User: An arginine sits on a strand of human TIM50, in the FCP1 homology domain of this mitochondrial import translocase subunit, with a helix close by. What does a nanobody need at this site?

The target sequence is YYQPPYTLVLELTGVLLHPEWSLATGWRFKKRPGIETLFQQLAPLYEIVIFTSETGMTAFPLIDSVDPHGFISYRLFRDATRYMDGHHVKDISCLNRDPARVVVVDCKKEAFRLQPYNGVALRPWDGNSDDRVLLDLSAFLKTI

The starting nanobody is QLQLQESGPGLVKPSETLSLTCTVSGGSISNGSYYWGWIRQPPGKGLEWIGHIDYHGYRQYNPSLENRVTISVDTSKNQFSLKLSSVTAADTAVYYCARLAFFIDDPDAEAVRGQGTLVTVSS

Backbone model:
């Protein structure tokens, strides 16, 4: 019934998660501070979508674990990206949404090269628990 | 209480396949927040991650072993398994099965391991 006026497209790795390698455990992840706050504050204004360059096999259970309250409306994975010049490009024209109302957040500018004015590039999160970028992002996205 | 128990042959001949099963009790492999994996410790050496699988069947393997490793899950039996092909004496180790949380910063992130089982590769 209610539809938020905008669409927020988020990547996982580098934006919400930081991968960690260990010889004893292999790859696991850290969660960026402020994910829940970001979702709660933005849900009234944005339809929240995960669009990741990861495969569905990798990402699907991770998304379930980071979003236990079900804020995420859609999940798009590597197979929904276009492979161009060695990069997985997120073509938002296939979202069937007003392009003037879509924001793409990724740590790679190449990910939104087809619609660069829709993109917000973040530095890849380095795993620092003092990080406040998602809180700042939430405040920014509420003003536009 | 969650418990993991390794089972399988303790002696394997060179060039054959090492096969182990981990039986999980006191919890379900279908819990979506965990990887289920295999770790080994050769005599006098540190722990070496072999690989892990989630209950959907997504697998990650140690690159140094990946061409010889198969990890499978059977959720109906609450078990997961390891097969390591073409073994040599270098594969002699104590093998542990383990539950590994997806997120290292969660309160329950500490690995839960079985007691371990020695597998000796010898003719």
């Amino acid at each position: 019934y209610y539809q938020p006026p905008y669409t927020l497209v988020l990547e996982l790795t580098g934006v919400l998660l930081h991968p960690e390698w260990s010889l004893a455990t292999g790859w696991r992840f850290k969660k960026r501070p402020g994910i829940e706050t970001l979702f709660q504050q933005l849900a009234p204004l944005y339809e929240i979508v995960i669009f990741t360059s990861e495969t569905g096999m990798t990402a699907f259970p991770l998304i379930d674990s980071v979003d236990p309250h079900g804020f995420i409306s859609y999940r798009l994975f590597r197979d929904a990206t276009r492979y161009m010049d060695g990069h997985h490009v997120k073509d938002i024209s296939c979202l069937n949404r007003d392009p003037a109302r879509v924001v793409v957040v990724d740590c790679k500018k190449e990910a939104f090269r087809l619609q660069p004015y829709n993109g917000v590039a973040l530095r890849p999160w380095d795993g620092n628990s003092d990080d406040r970028v998602l809180l700042d992002l939430s405040a920014f996205l509420k003003t536009i | 209480q969650l418990q993991l128990q390794e089972s399988g042959p303790g002696l394997v001949k060179p060039s054959e396949t090492l096969s182990l099963t981990c039986t999980v009790s006191g919890g379900s492999i279908s819990n979506g927040s965990y990887y289920w994996g295999w770790i080994r410790q050769p005599p006098g050496k540190g722990l070496e991650w072999i690989g892990h699988i989630d209950y959907h069947g997504y697998r990650q393997y140690n690159p140094s072993l990946e061409n010889r490793v198969t990890i499978s899950v059977d959720t109906s039996k609450n078990q997961f398994s390891l097969k390591l092909s073409s073994v040599t004496a270098a594969d002699t180790a104590v093998y542990y099965c383990a539950r590994l949380a997806f997120f290292i910063d969660d309160p329950d992130a500490e690995a839960v391991r079985g007691q371990g089982t020695l597998v000796t590769v010898s003719s």

Expert: That residue is target Arg28, counting sequentially along each chain rather than by an antibody scheme. Every structure and outcome here is computed, so better and worse reflect predictions, not measured affinities.

The binder's CDR3 runs along target Arg28 to Lys31, making backbone hydrogen bonds. CDR2 meets the helix around target Pro61, and framework Trp49 rests against target Trp21 and Ala24 to Gly26. Each variant is compared with the parent sequence, the best design up to that point.

User: What do p.Ala101Pro and p.Ile104Pro do in CDR3?

Expert: The variant ranks worse. Pro101 keeps the backbone bond to target Arg28, but Pro104 loses isoleucine's backbone bond to target Phe29 and its packing on Glu20 and Lys30. Proline has no amide hydrogen for strand pairing, so position 104 is the likelier cause, though neither change is isolated.

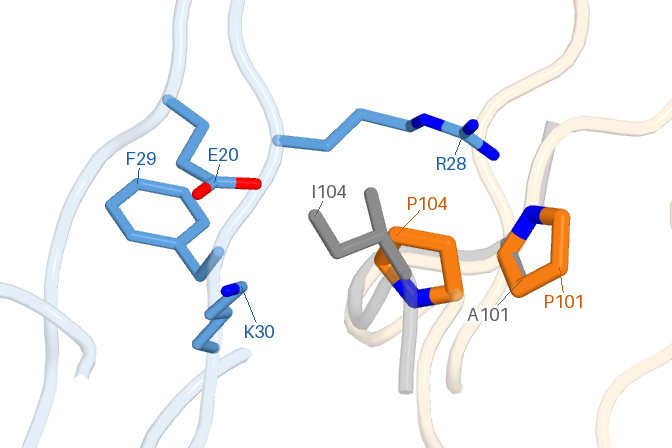
The changes p.Ile104Pro and p.Ala101Pro, with old side chains gray, new ones orange, and target Glu20, Arg28, Phe29 and Lys30 blue. Dashes in these pictures mark polar contacts in a single prediction; the text counts only contacts that most of the models share.

User: And p.Leu100Asp, p.Phe103Ser and p.Asp106Gln in the same loop?

Expert: They give a large predicted loss, and the binder can no longer be placed reliably. In the parent sequence, Leu100 touches target Thr25, Asp106 pairs with target Lys31, and Phe103 nestles among target residues including Leu17, Phe29, Leu62 and Val66. Stripping out hydrophobic packing and a salt bridge together probably leaves too little to hold the loop.

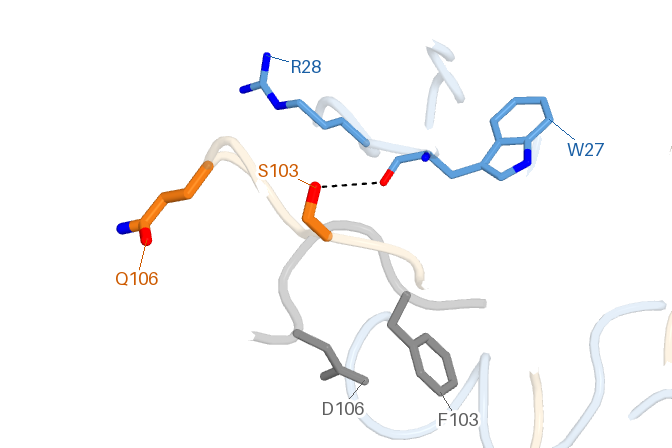
The changes p.Phe103Ser and p.Asp106Gln, with the old binder overlaid on the new pose near target Trp27 and Arg28.

User: How about p.Phe102Ile with p.Ile104Val?

Expert: This pair is computed to be unfavorable. Both CDR3 positions keep their backbone bonds to target Phe29, but the smaller side chains reach less far: Ile102 lacks the contact with target Leu62, and Val104 the one with target Glu20. Either could contribute.

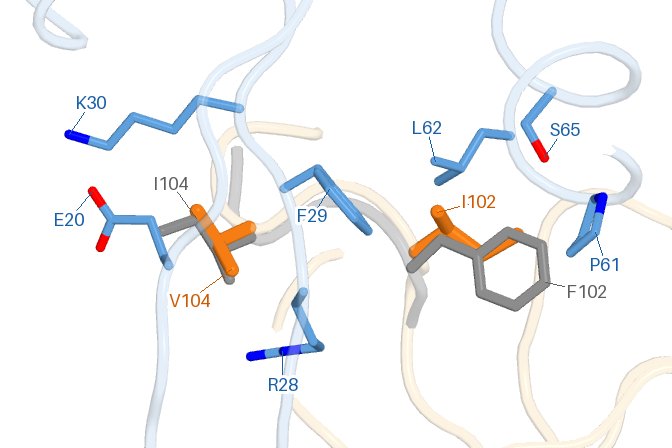
The changes p.Phe102Ile and p.Ile104Val among target Glu20, Phe29, Pro61 and Leu62.

User: What happens with p.Asp54Tyr in CDR2?

Expert: It is a predicted gain and joins the parent sequence. Aspartate only grazes target Met57 and Pro61, whereas tyrosine packs against Pro61. An aromatic ring plausibly suits this nonpolar helix surface better than a charge does.

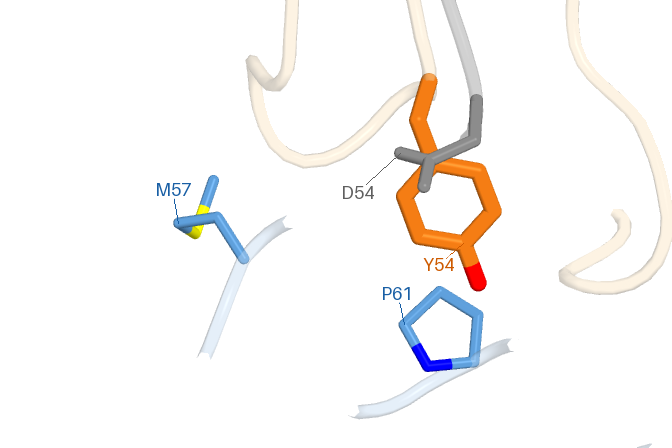
The change p.Asp54Tyr beside target Met57 and Pro61.

User: And p.His52Val, also in CDR2?

Expert: By the model, this variant is much less likely to bind, and no dependable pose emerges. His52 only brushes target Thr25 and Trp27, so its contacts do not explain the result. It may support the shape of the binder's own loops.

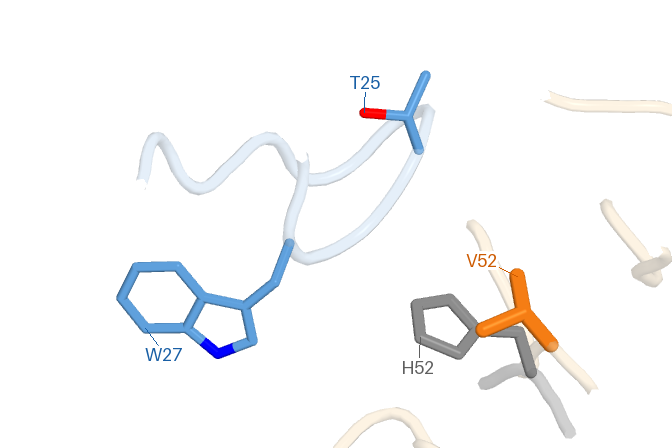
The change p.His52Val near target Thr25 and Trp27.

User: What about p.Arg59Ala in CDR2 with p.Phe102Ile?

Expert: The variant ranks better, and both changes are carried forward. Arg59 has no consistent target contact, and Ala59 just reaches target Met57. Ile102 keeps the backbone bond to target Phe29 but gives up packing on Pro61 and Leu62. Meanwhile, binder Tyr54 gains a hydrogen bond to target Asp64, and binder His56 and Tyr58 meet target Phe60. CDR2 seems to settle better on the helix, though neither change can take sole credit.

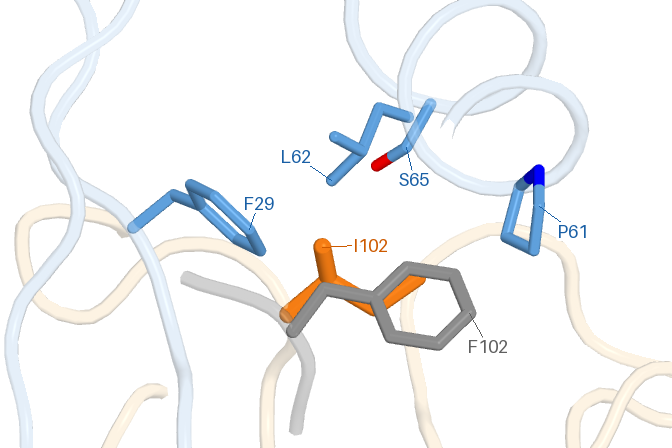
The change p.Phe102Ile with target Phe29, Pro61, Leu62 and Ser65.

User: How do p.Gly32Thr in CDR1 and p.Ile102Tyr fare?

Expert: They rank far worse. Thr32 loses glycine's backbone bond to target Ser65. Tyr102 restores packing on target Pro61 and Leu62, but CDR2 loses its contacts with target Phe60 and Asp64. The added bulk at either position may disturb the fit along the helix.

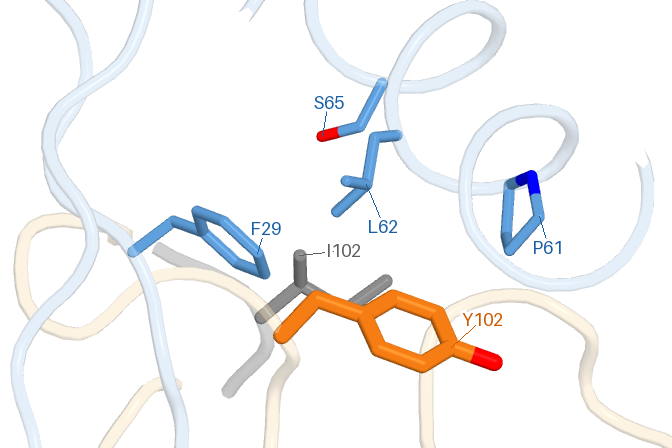
The change p.Ile102Tyr with target Phe29, Pro61, Leu62 and Ser65.

User: What of p.Ser33Asn, p.His52Val and p.Ile104Leu, one in each CDR?

Expert: The combination is computed to be strongly unfavorable. Asn33 skims target Ser65 as serine does, and Leu104 keeps isoleucine's contacts. Val52 loses histidine's light touch on the target, and binder Trp49 loses its backbone bond to target Leu23. Since p.His52Val is costly alone, it is the leading suspect.

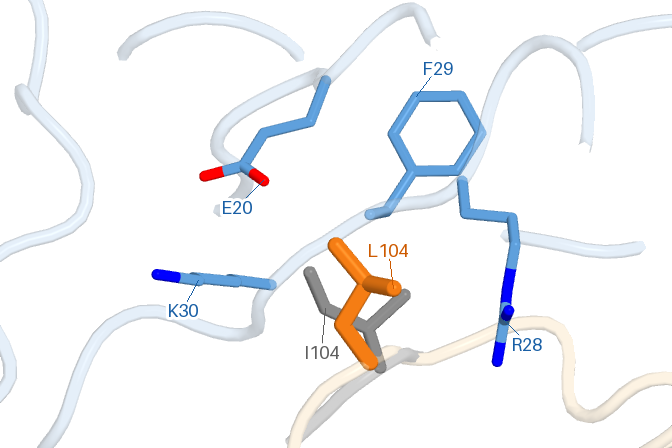
The change p.Ile104Leu against target Glu20, Arg28, Phe29 and Lys30.

User: And p.Gln60Glu in CDR2?

Expert: That is a predicted loss. Glutamine hydrogen-bonds to target Thr58, while glutamate merely grazes target Trp27. The two are similar in size, so the missing hydrogen-bond donor or the new charge probably matters.

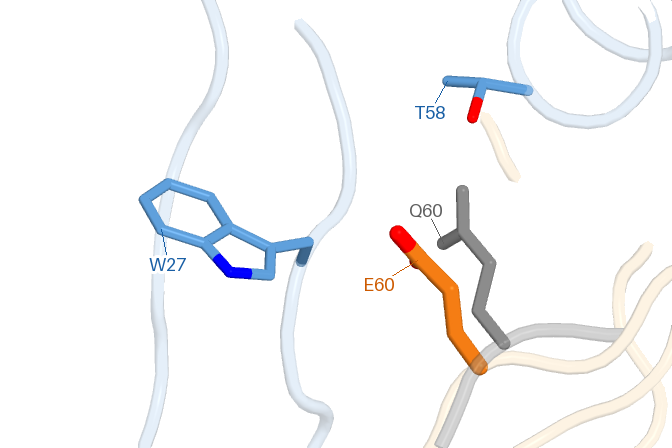
The change p.Gln60Glu near target Trp27 and Thr58.

User: What does p.Tyr35Phe do in CDR1?

Expert: It ranks about the same, so Tyr35 stays. Either ring lies against target Pro61, suggesting that the hydroxyl adds little here.

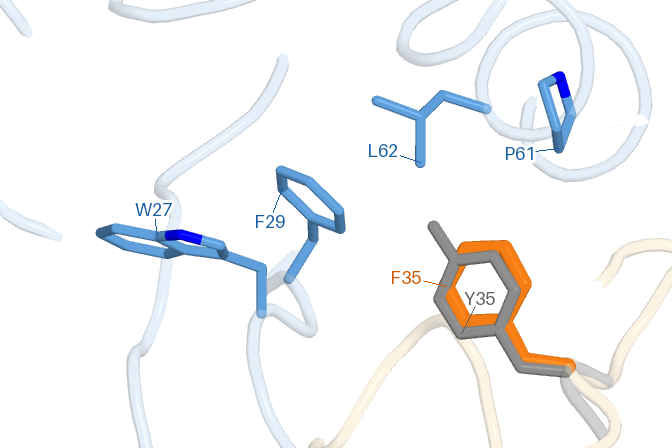
The change p.Tyr35Phe among target Trp27, Phe29, Pro61 and Leu62.

User: How about p.Ser33Thr with p.Tyr54Leu?

Expert: The model makes this variant less likely to bind. Thr33 loses a faint contact with target Ser65. Leu54 still touches target Pro61 but loses tyrosine's packing and hydrogen bond with target Asp64. That bond also vanishes in the neutral p.Tyr35Phe variant, so the ring's shape may matter more.

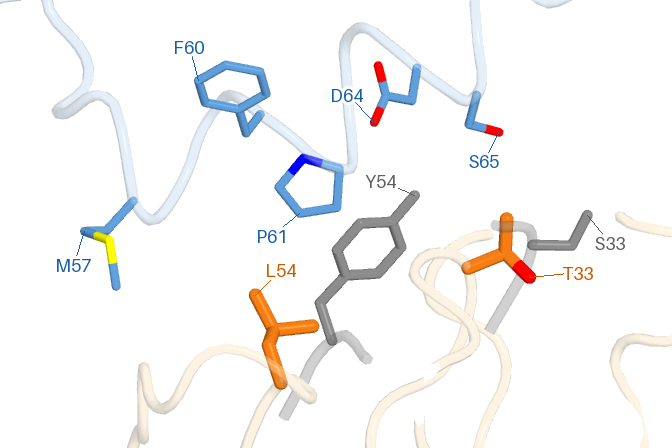
The changes p.Tyr54Leu and p.Ser33Thr along target Phe60, Pro61, Asp64 and Ser65.

User: What comes of p.Gly32Arg in CDR1 with p.Ala101Pro and p.Ala111Asp in CDR3?

Expert: They are computed to be favorable, and all three enter the parent sequence. Arg32 keeps the backbone bond to target Ser65, adds a hydrogen bond to the backbone of target Asp64 and leans on Pro68. Pro101 preserves the backbone bond to target Arg28. Where Ala111 has no regular partner, Asp111 forms a salt bridge with that arginine, which binder Tyr35 and Leu100 now also touch. The charge pairing is a plausible contributor, but it is not tested alone.

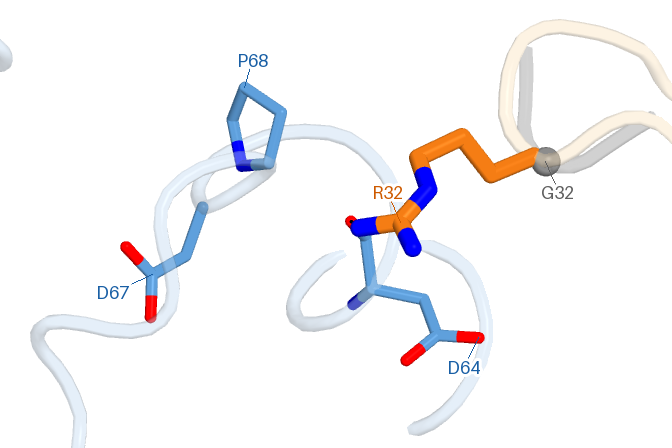
The change p.Gly32Arg beside target Asp64, Asp67 and Pro68.

User: And p.Tyr35Trp, p.Tyr58Phe and p.Leu100Trp, across the three CDRs?

Expert: The predicted loss is large. Phe58 and Trp100 keep their predecessors' partners, but Trp35 loses target Arg28, and binder Ile102 loses its backbone bond to target Phe29. Two bulky tryptophans may crowd the strand pairing.

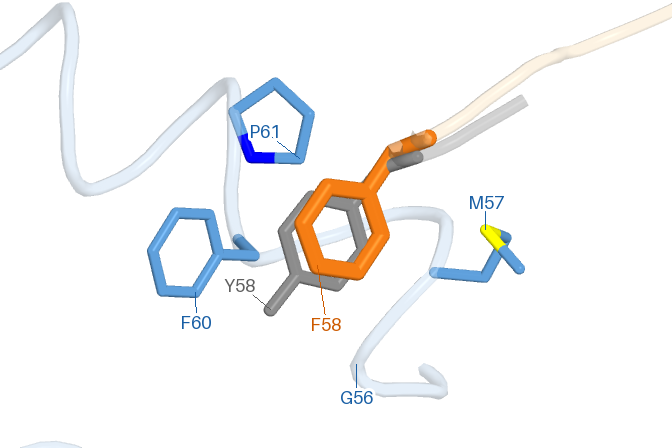
The change p.Tyr58Phe against target Gly56, Met57, Phe60 and Pro61.

User: What about p.Tyr35Ile, p.Leu100Lys and p.Phe103Trp?

Expert: This variant ranks far worse, and its pose shifts. Ile35 loses target Pro61, while Lys100 leaves target Thr25 and puts a positive charge near target Arg28. Trp103 touches more of the target than phenylalanine does, yet binder Arg32 loses its hydrogen bonds to target Ser65 and the Asp64 backbone. Repulsion and an oversized ring could both displace the binder.

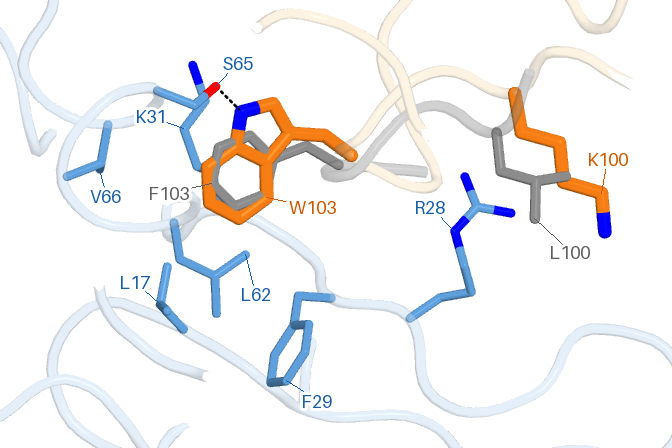
The changes p.Phe103Trp and p.Leu100Lys among target Leu17, Arg28, Phe29 and Ser65.

User: How does p.Arg32Val fare in CDR1?

Expert: It is computed to be neutral, and Arg32 stays. Valine keeps the backbone bond to target Ser65 and packs against Asp64, without arginine's extra hydrogen bond or its reach to target Pro68. Those extras therefore seem dispensable.

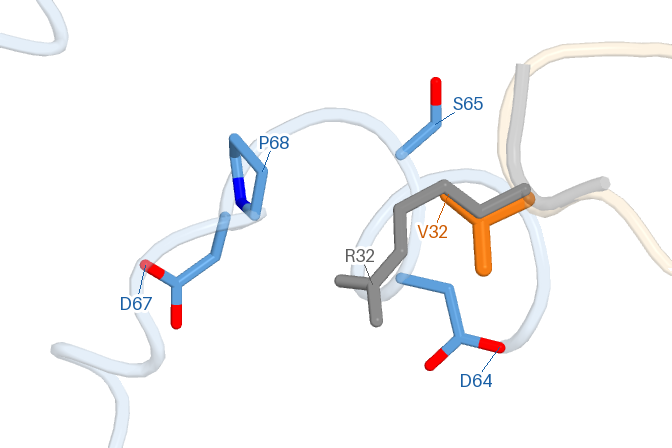
The change p.Arg32Val near target Asp64, Ser65, Asp67 and Pro68.

User: Which design ranks best overall?

Expert: The one carrying p.Gly32Arg, p.Asp54Tyr, p.Arg59Ala, p.Ala101Pro, p.Phe102Ile and p.Ala111Asp. It ranks far better than the start, and its interface is predicted with confidence.

Its sequence is QLQLQESGPGLVKPSETLSLTCTVSGGSISNRSYYWGWIRQPPGKGLEWIGHIYYHGYAQYNPSLENRVTISVDTSKNQFSLKLSSVTAADTAVYYCARLPIFIDDPDAEDVRGQGTLVTVSS

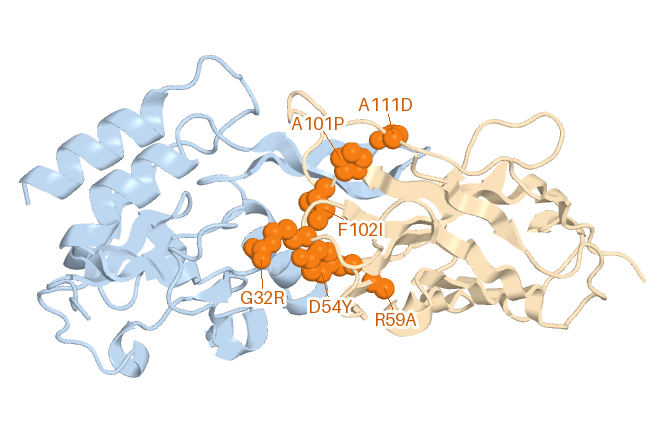
The whole final complex, with the target pale blue, the binder pale orange and side chains that differ from the start as orange spheres.

User: What does this target want from a binder?

Expert: The predictions favor a CDR3 whose backbone pairs with target Phe29 through positions 102 and 104, both isoleucine in the best design. Binder Phe103 fills the hydrophobic patch between strand and helix, while acidic residues at 106 and 111 meet target Lys31 and Arg28. Along the helix, they favor aromatic rings at binder positions 35, 54 and 58 and a neutral amide at 60. Binder His52 appears worth keeping despite its sparse contacts, and framework Trp49 supplies broad packing, though no variant alters it.

They disfavor valine at binder position 52, aspartate at 54 and glutamate at 60. Less certainly, because these changes come in groups, they also argue against proline at 104, a charge at 100, serine at 103, and tryptophan at 35, 100 or 103.